Mutations in a minibinder against Thiothrix host attachment protein

The binding site on the host attachment protein from Thiothrix poses a mixed chemical problem. Formed mostly from loops and the two ends of the chain, it sets nonpolar side chains beside charged groups and exposed backbone. A binder has to cover the greasy surface without leaving buried polar groups unpaired.

Target sequence: MTIWIVVANATLARFFSAAPLNANAALIELEDKVHPSSRLHGRDLETDSPSRVFDSQGSGRHAVEPPTDIKEQQAEVFALELSNYLEDMRNANRYDKLYVMASPHFLGLLRGHFRQGVTDLLAETVDKDLTRHSVEEIRAHLPDFM

Starting binder, 66 residues: DNEERYKIAKRIMAPLKAQIDIVVKQGQEAKKKGDAAKKEQKELKKELQFLYKLYEFYKAIAAALQ

Co-folded model of the target and the binder:
């Protein structure tokens, strides 16, 4: 039985495996999945240049809107990317059981993209962004019986 | 012949996984009861250990026959 734990937010995913019979065994960290835009070299993720807003024609056309729509769009893209990765790894028999930890919002985006095969292997979710937590703290949010 | 043995191993693994999931849920409920259910937790861990050993046995057979 191969158990995977995914700890994710809109920009980072951490992957772990667990020993199913030993609640005190440390999780083994596998590989980080970083949001594509944060992996890019030389690409401008955002140009945070404070821009003066001009409301008149011919002088205000270059106002830059806040990046809220872009951040949500990027979160959606990352959720889809992680979802596809989990489907591919399920098809490759890389895990038999899945635990996911993410903020309520990002977890909703993830689960919205899960295919039924991934959903069938999803044992439990934790509605917290634990990406900045130690392996030990992450383990403490998992049940003793897995 | 090996194809048939592979199919039999996979067929056995499915109900084992279902039983593992049941015992896991029973253990989680017993854990919520705390010390009052310590004996039940220990017994469920033993049952789960046996089911995982059996599942891994058939998984290894299926992998060797693939």
């Amino acid at each position: 039985m191969t158990i995977w734990i995914v700890v994710a937010n809109a920009t980072l995913a951490r992957f772990f495996s667990a020993a199913p019979l030993n609640a005190n065994a440390a999780l083994i960290e596998l590989e980080d999945k970083v949001h594509p835009s944060s992996r890019l070299h030389g690409r401008d993720l955002e140009t945070d240049s404070p821009s003066r807003v001009f409301d008149s024609q011919g002088s205000g056309r270059h106002a830059v809107e806040p990046p809220t729509d872009i951040k949500e769009q990027q979160a959606e893209v990352f959720a889809l990317e992680l979802s596809n990765y989990l489907e591919d790894m399920r098809n490759a028999n890389r895990y038999d059981k899945l635990y996911v930890m993410a903020s309520p919002h990002f977890l909703g985006l993830l689960r919205g993209h899960f295919r039924q095969g991934v959903t069938d292997l999803l044992a439990e979710t934790v509605d917290k962004d634990l990406t900045r937590h130690s392996v030990e703290e992450i383990r403490a949010h998992l049940p003793d019986f897995m | 012949d090996n194809e048939e043995r592979y199919k039999i191993a996979k067929r056995i693994m499915a109900p084992l996984k279902a039983q593992i999931d049941i015992v896991v849920k029973q253990g989680q409920e017993a854990k919520k009861k705390g010390d009052a259910a310590k004996k039940e937790q220990k017994e469920l861990k033993k049952e789960l250990q046996f089911l995982y050993k059996l599942y891994e046995f058939y998984k290894a057979i299926a992998a060797a026959l693939q």

All structures and binding outcomes here are computational predictions, not measurements. Each mutant is made from, and compared with, the best design so far, called the template.

(1) The first mutant has asparagine in place of Gln28, a helix 1 residue that rests against target Pro143 and hydrogen-bonds to the backbone of target Phe145. The predicted verdict is an improved binder, which becomes the template. Asn28 keeps the hydrogen bond and now lies against Phe145, although binder Gln41, Leu44 and Leu48 lose contacts. The shorter amide may suit the distance to this backbone better.

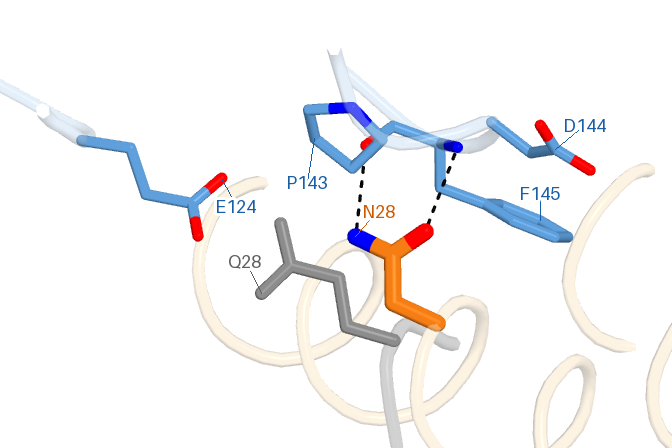
Asparagine (orange) in place of Gln28 (gray), with target Pro143, Asp144 and Phe145 (blue). Only one of the repeated predictions is pictured each time, with dashes for its possible hydrogen bonds; the description keeps to bonds found in a majority of the models.

(2) Isoleucine in place of Val24, which touches target Phe145 and Met146, comes with tyrosine in place of Ala63, which has no stable target contact. Together the mutations reduce predicted binding. Ile24 keeps the same partners, Tyr63 reaches target Asn93, and binder Leu44 regains Phe145. The added contacts do not explain the decline, and this mutant cannot assign it to either mutation.

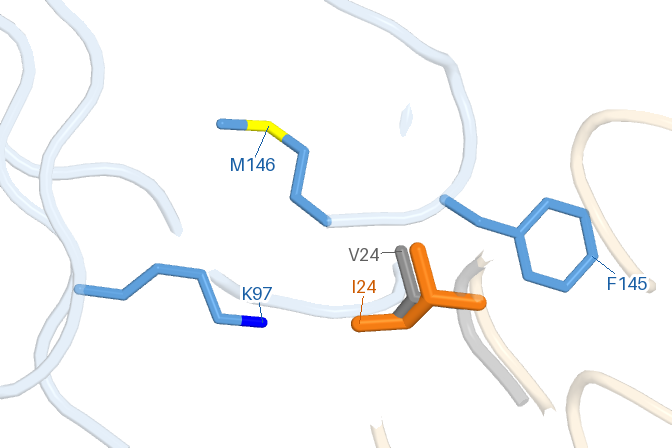
Isoleucine in place of Val24, with target Lys97, Phe145 and Met146.

(3) Arginine in place of Gly27, which grazes target Phe145, is paired with glutamine in place of Asn28, which bonds to that residue's backbone. Predicted affinity falls sharply, and the binder cannot be placed reliably. Reversing the earlier gain probably contributes, and arginine may also crowd Phe145.

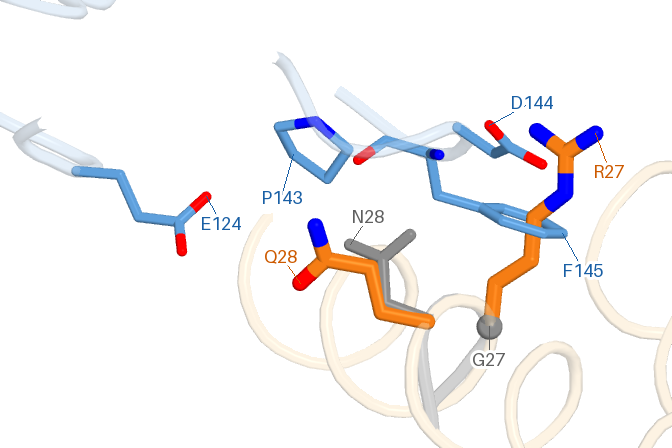
Arginine and glutamine in place of Gly27 and Asn28, overlaid on the template's pose near target Phe145.

(4) Isoleucine in place of Val24, beside target Phe145 and Met146, now appears alone. The prediction is an impaired binder. Ile24 retains both neighbors, but binder Ile20 loses target Met1. Even one extra carbon may be enough to shift helix 1.

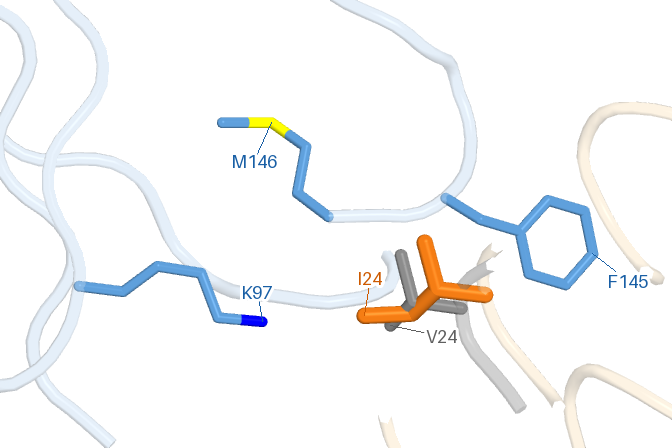
Isoleucine in place of Val24, beside target Phe145 and Met146.

(5) This mutant has glutamine in place of Lys10, which makes no lasting target contact, and tryptophan in place of Tyr52 on helix 2. The tyrosine sits among target Met1, Pro20 and Leu21 and hydrogen-bonds to the target's Met146 backbone. The pair greatly reduces computed binding, leaving no dependable bound structure. A larger ring without the hydroxyl is the likelier cause, though it is not isolated.

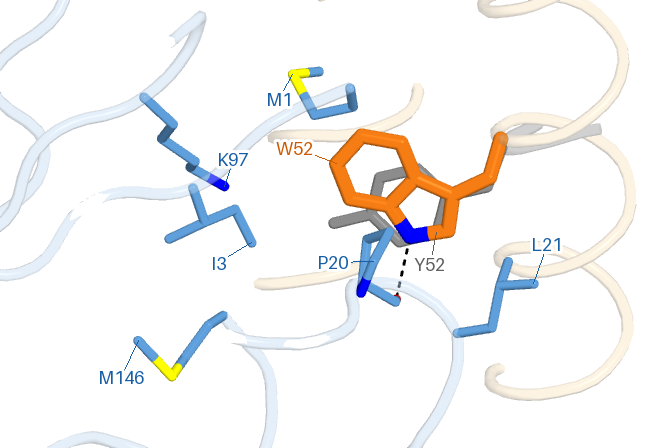
Tryptophan in place of Tyr52, with target Met1, Pro20, Leu21 and Met146.

(6) Serine in place of Lys17, a helix 1 residue that brushes target Met1, Asp96 and Leu121, accompanies phenylalanine in place of Tyr55, which meets Met1 from helix 2. Expected affinity holds about steady, and the template stays. Ser17 makes no stable contact, while Phe55 touches Met1 and Asp96. Binder Leu48 gains target Leu21 and Phe145 as binder Ile20 loses Met1, so the changes may offset one another.

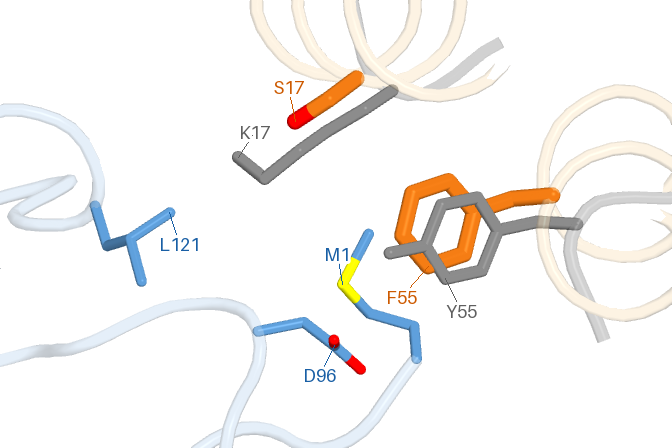
Serine and phenylalanine in place of Lys17 and Tyr55, with target Met1, Asp96 and Leu121.

(7) Helix 2 receives tryptophan in place of Lys45, which only skims target Leu21 and Phe145, and alanine in place of Gln49, which leans on Leu21. The computed verdict is an improved binder, and both mutations join Asn28 in the template. Trp45 spans target Leu21, Ala23, Asp144 and Phe145, and Ala49 still meets Leu21. Binder Leu44 and Leu48 regain contacts and Tyr52 adds a hydrogen bond to target Lys97, while binder Ile20 loses target Met1. The broad indole plausibly bridges two target loops, with alanine leaving it room, but neither mutation is tested alone.

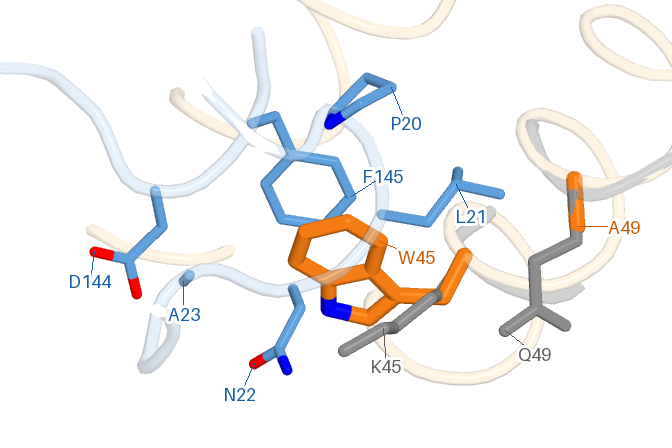
Tryptophan and alanine in place of Lys45 and Gln49, with target Leu21, Ala23, Asp144 and Phe145.

(8) Glutamine in place of Asn2, which has no regular target partner, is combined with phenylalanine in place of Tyr55, which touches target Met1. In this binder, the mutations reduce modelled binding. Gln2 remains unengaged, and Phe55 keeps Met1 and adds target Asp96. These contacts offer no clear reason for the loss.

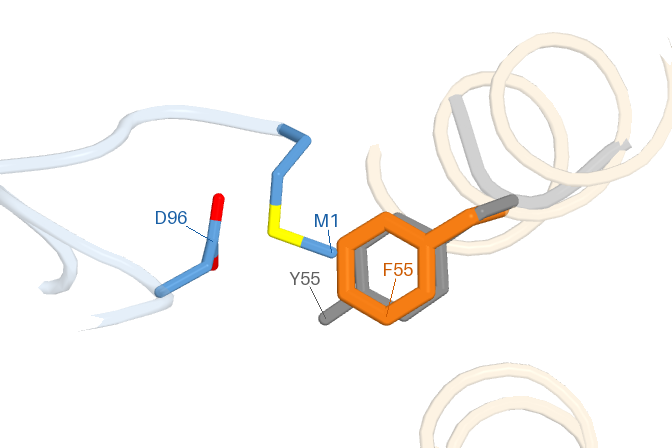
Phenylalanine in place of Tyr55, with target Met1 and Asp96.

(9) The next mutation is serine in place of Tyr52, which contacts target Met1, Pro20 and Leu21 and now hydrogen-bonds to both target Lys97 and the Met146 backbone. Predicted affinity drops steeply, and no reliable complex emerges. Serine keeps a hydroxyl but is probably too short to reach those polar partners or fill the ring's space.

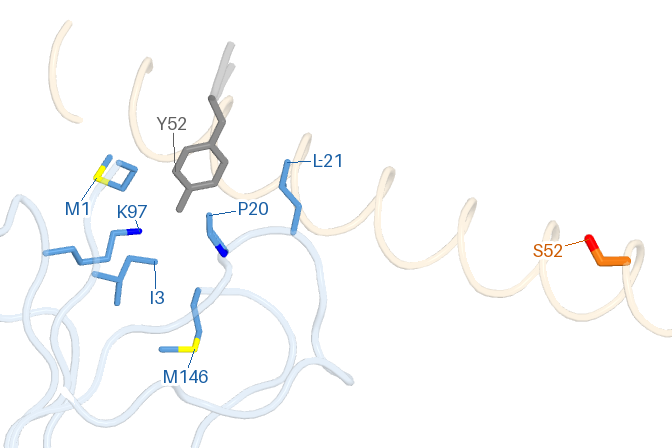
Serine in place of Tyr52, overlaid on the template's pose near target Met1, Lys97 and Met146.

(10) Methionine in place of Val24 alters the side chain that meets target Phe145 and Met146. The prediction is a severely impaired binder whose position on the target is uncertain. Together with the isoleucine result, this suggests a tight space that suits valine better than larger nonpolar residues.

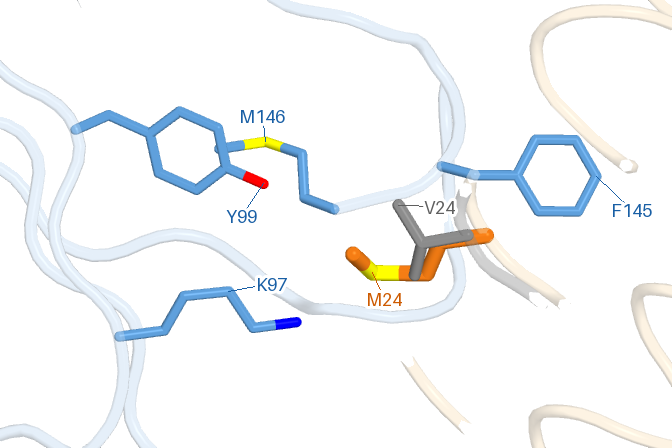
Methionine in place of Val24, with target Lys97, Tyr99, Phe145 and Met146.

(11) Phenylalanine in place of Tyr55, next to target Met1, is the sole mutation here. It does not appreciably alter predicted binding and is not carried forward. Phe55 touches target Met1 and Asp96, so the ring appears sufficient without its hydroxyl. The loss in mutant 8 may therefore stem from Gln2 or from the combination.

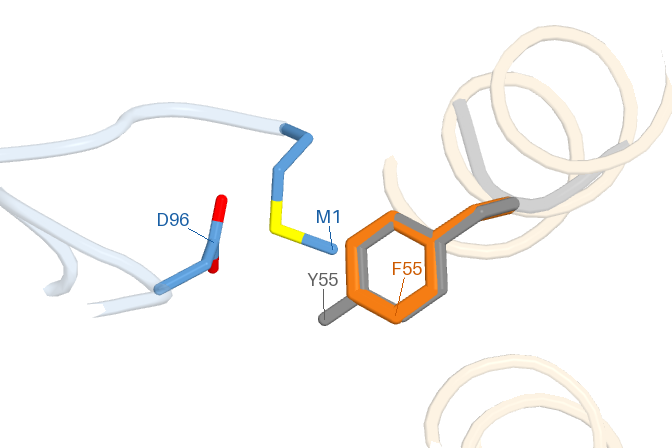
Phenylalanine in place of Tyr55, beside target Met1 and Asp96.

(12) Serine in place of Tyr52, the hydrogen-bond partner of target Lys97 and Met146, is joined by phenylalanine in place of Tyr55, which lies on target Met1. Computed affinity falls sharply, with no trustworthy binding geometry. Mutants 9 and 11 point to the serine as the cause.

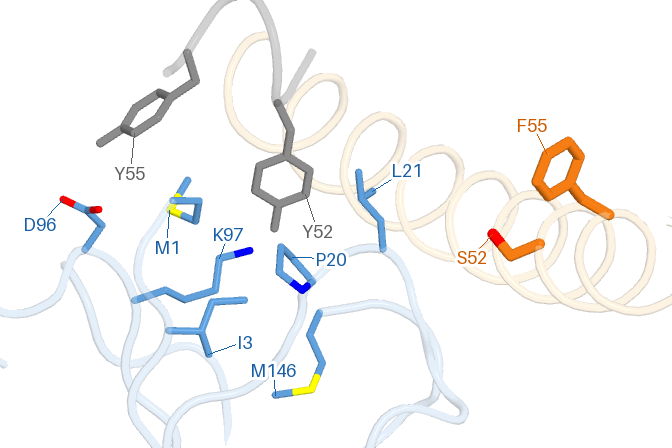
Serine and phenylalanine in place of Tyr52 and Tyr55, overlaid on the template's pose near target Met1, Asp96 and Lys97.

(13) Serine in place of Tyr52, amid target Met1, Pro20 and Leu21, now comes with aspartate in place of Glu56. That helix 2 glutamate bonds to the Met1 backbone and lies near the like charge of target Asp96. The modelled verdict is a greatly impaired binder with no well-defined placement. Serine alone has a similar effect, so the aspartate's contribution is unknown.

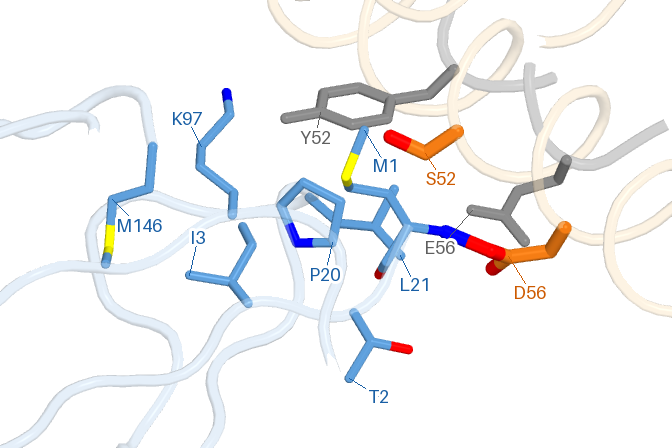
Serine and aspartate in place of Tyr52 and Glu56, with target Met1, Thr2 and Lys97.

(14) This mutant has phenylalanine in place of Tyr52, whose ring meets target Met1, Pro20 and Leu21 and whose hydroxyl bonds to target Lys97 and Met146. The mutation strongly reduces predicted binding, and no bound arrangement is dependable. Since only the hydroxyl is removed, its hydrogen bonds appear central, in contrast to position 55.

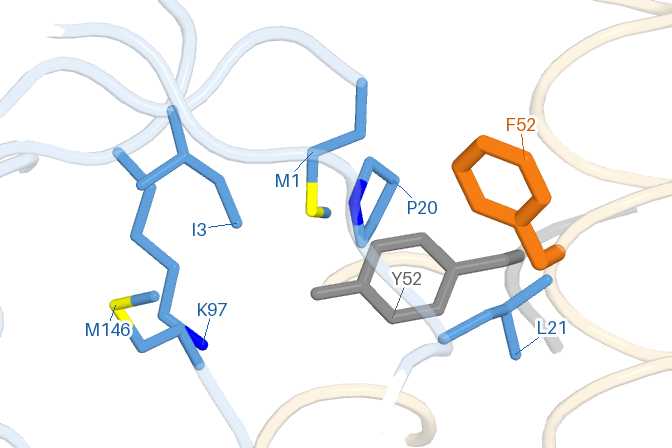
Phenylalanine in place of Tyr52, with target Met1, Leu21, Lys97 and Met146.

(15) Glycine in place of Lys31 changes a helix 1 residue that lies along target Asp144 and forms a salt bridge with it. Expected affinity falls. Gly31 has no lasting contact, although binder Gln41 regains target Phe145. Lost packing, lost charge or glycine's low helix propensity could each be responsible.

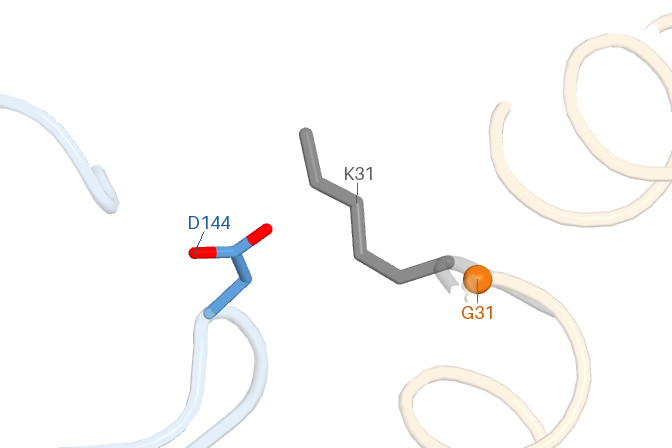
Glycine in place of Lys31, with target Asp144.

(16) Isoleucine in place of Lys31 changes the same salt-bridge partner of target Asp144. The predicted verdict is a roughly equivalent binder, so the template is retained. Ile31 rests against target Asp144 and Phe145. Nonpolar packing can apparently stand in for the ion pair, whereas glycine supplies neither.

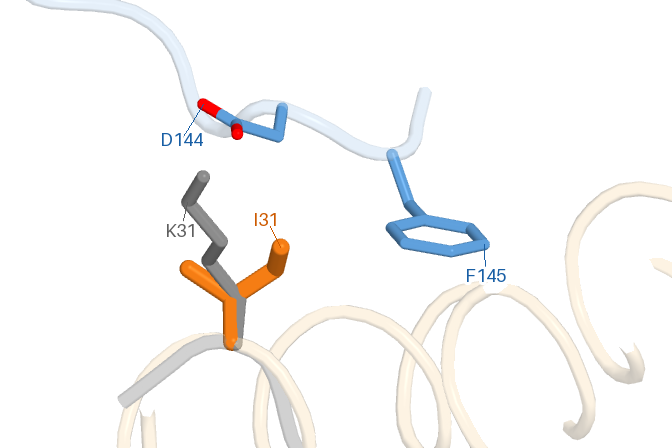
Isoleucine in place of Lys31, with target Asp144 and Phe145.

The best design overall is mutant 7, carrying Asn28, Trp45 and Ala49. It is predicted to bind far better than the starting binder, and its interface is modelled with confidence.

Final sequence: DNEERYKIAKRIMAPLKAQIDIVVKQGNEAKKKGDAAKKEQKELWKELAFLYKLYEFYKAIAAALQ

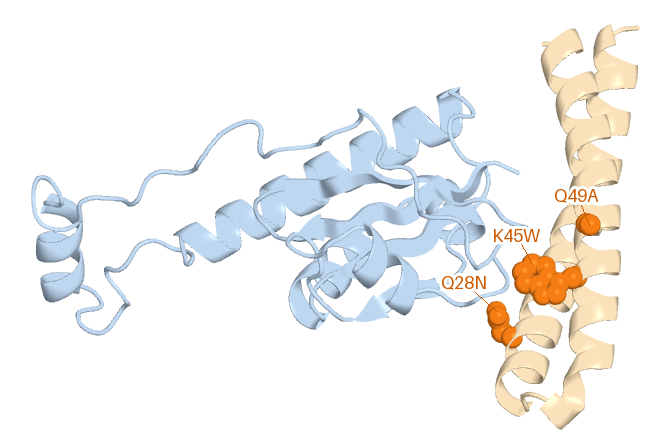
The final complex, with the target pale blue, the binder pale orange and side chains that differ from the start as orange spheres.

On binder helix 2, the predictions favor tyrosine at 52, with a ring for target Met1, Pro20 and Leu21 and a hydroxyl for target Lys97 and the Met146 backbone. They also favor tryptophan at 45 together with alanine at 49, which join Leu44 and Leu48 in covering target Leu21 and Phe145. Position 55 accepts tyrosine or phenylalanine. On helix 1, the preferences are a compact valine at 24, a short amide at 28 for the target's Phe145 backbone, and a side chain at 31, charged or nonpolar, that reaches target Asp144. Salt bridges from binder Asp21 and Lys59 to target Lys97 and Asp96, respectively, persist but are untested. The changes to avoid are larger residues at 24, glycine at 31, arginine at 27 combined with glutamine at 28, and any of the tested replacements for Tyr52.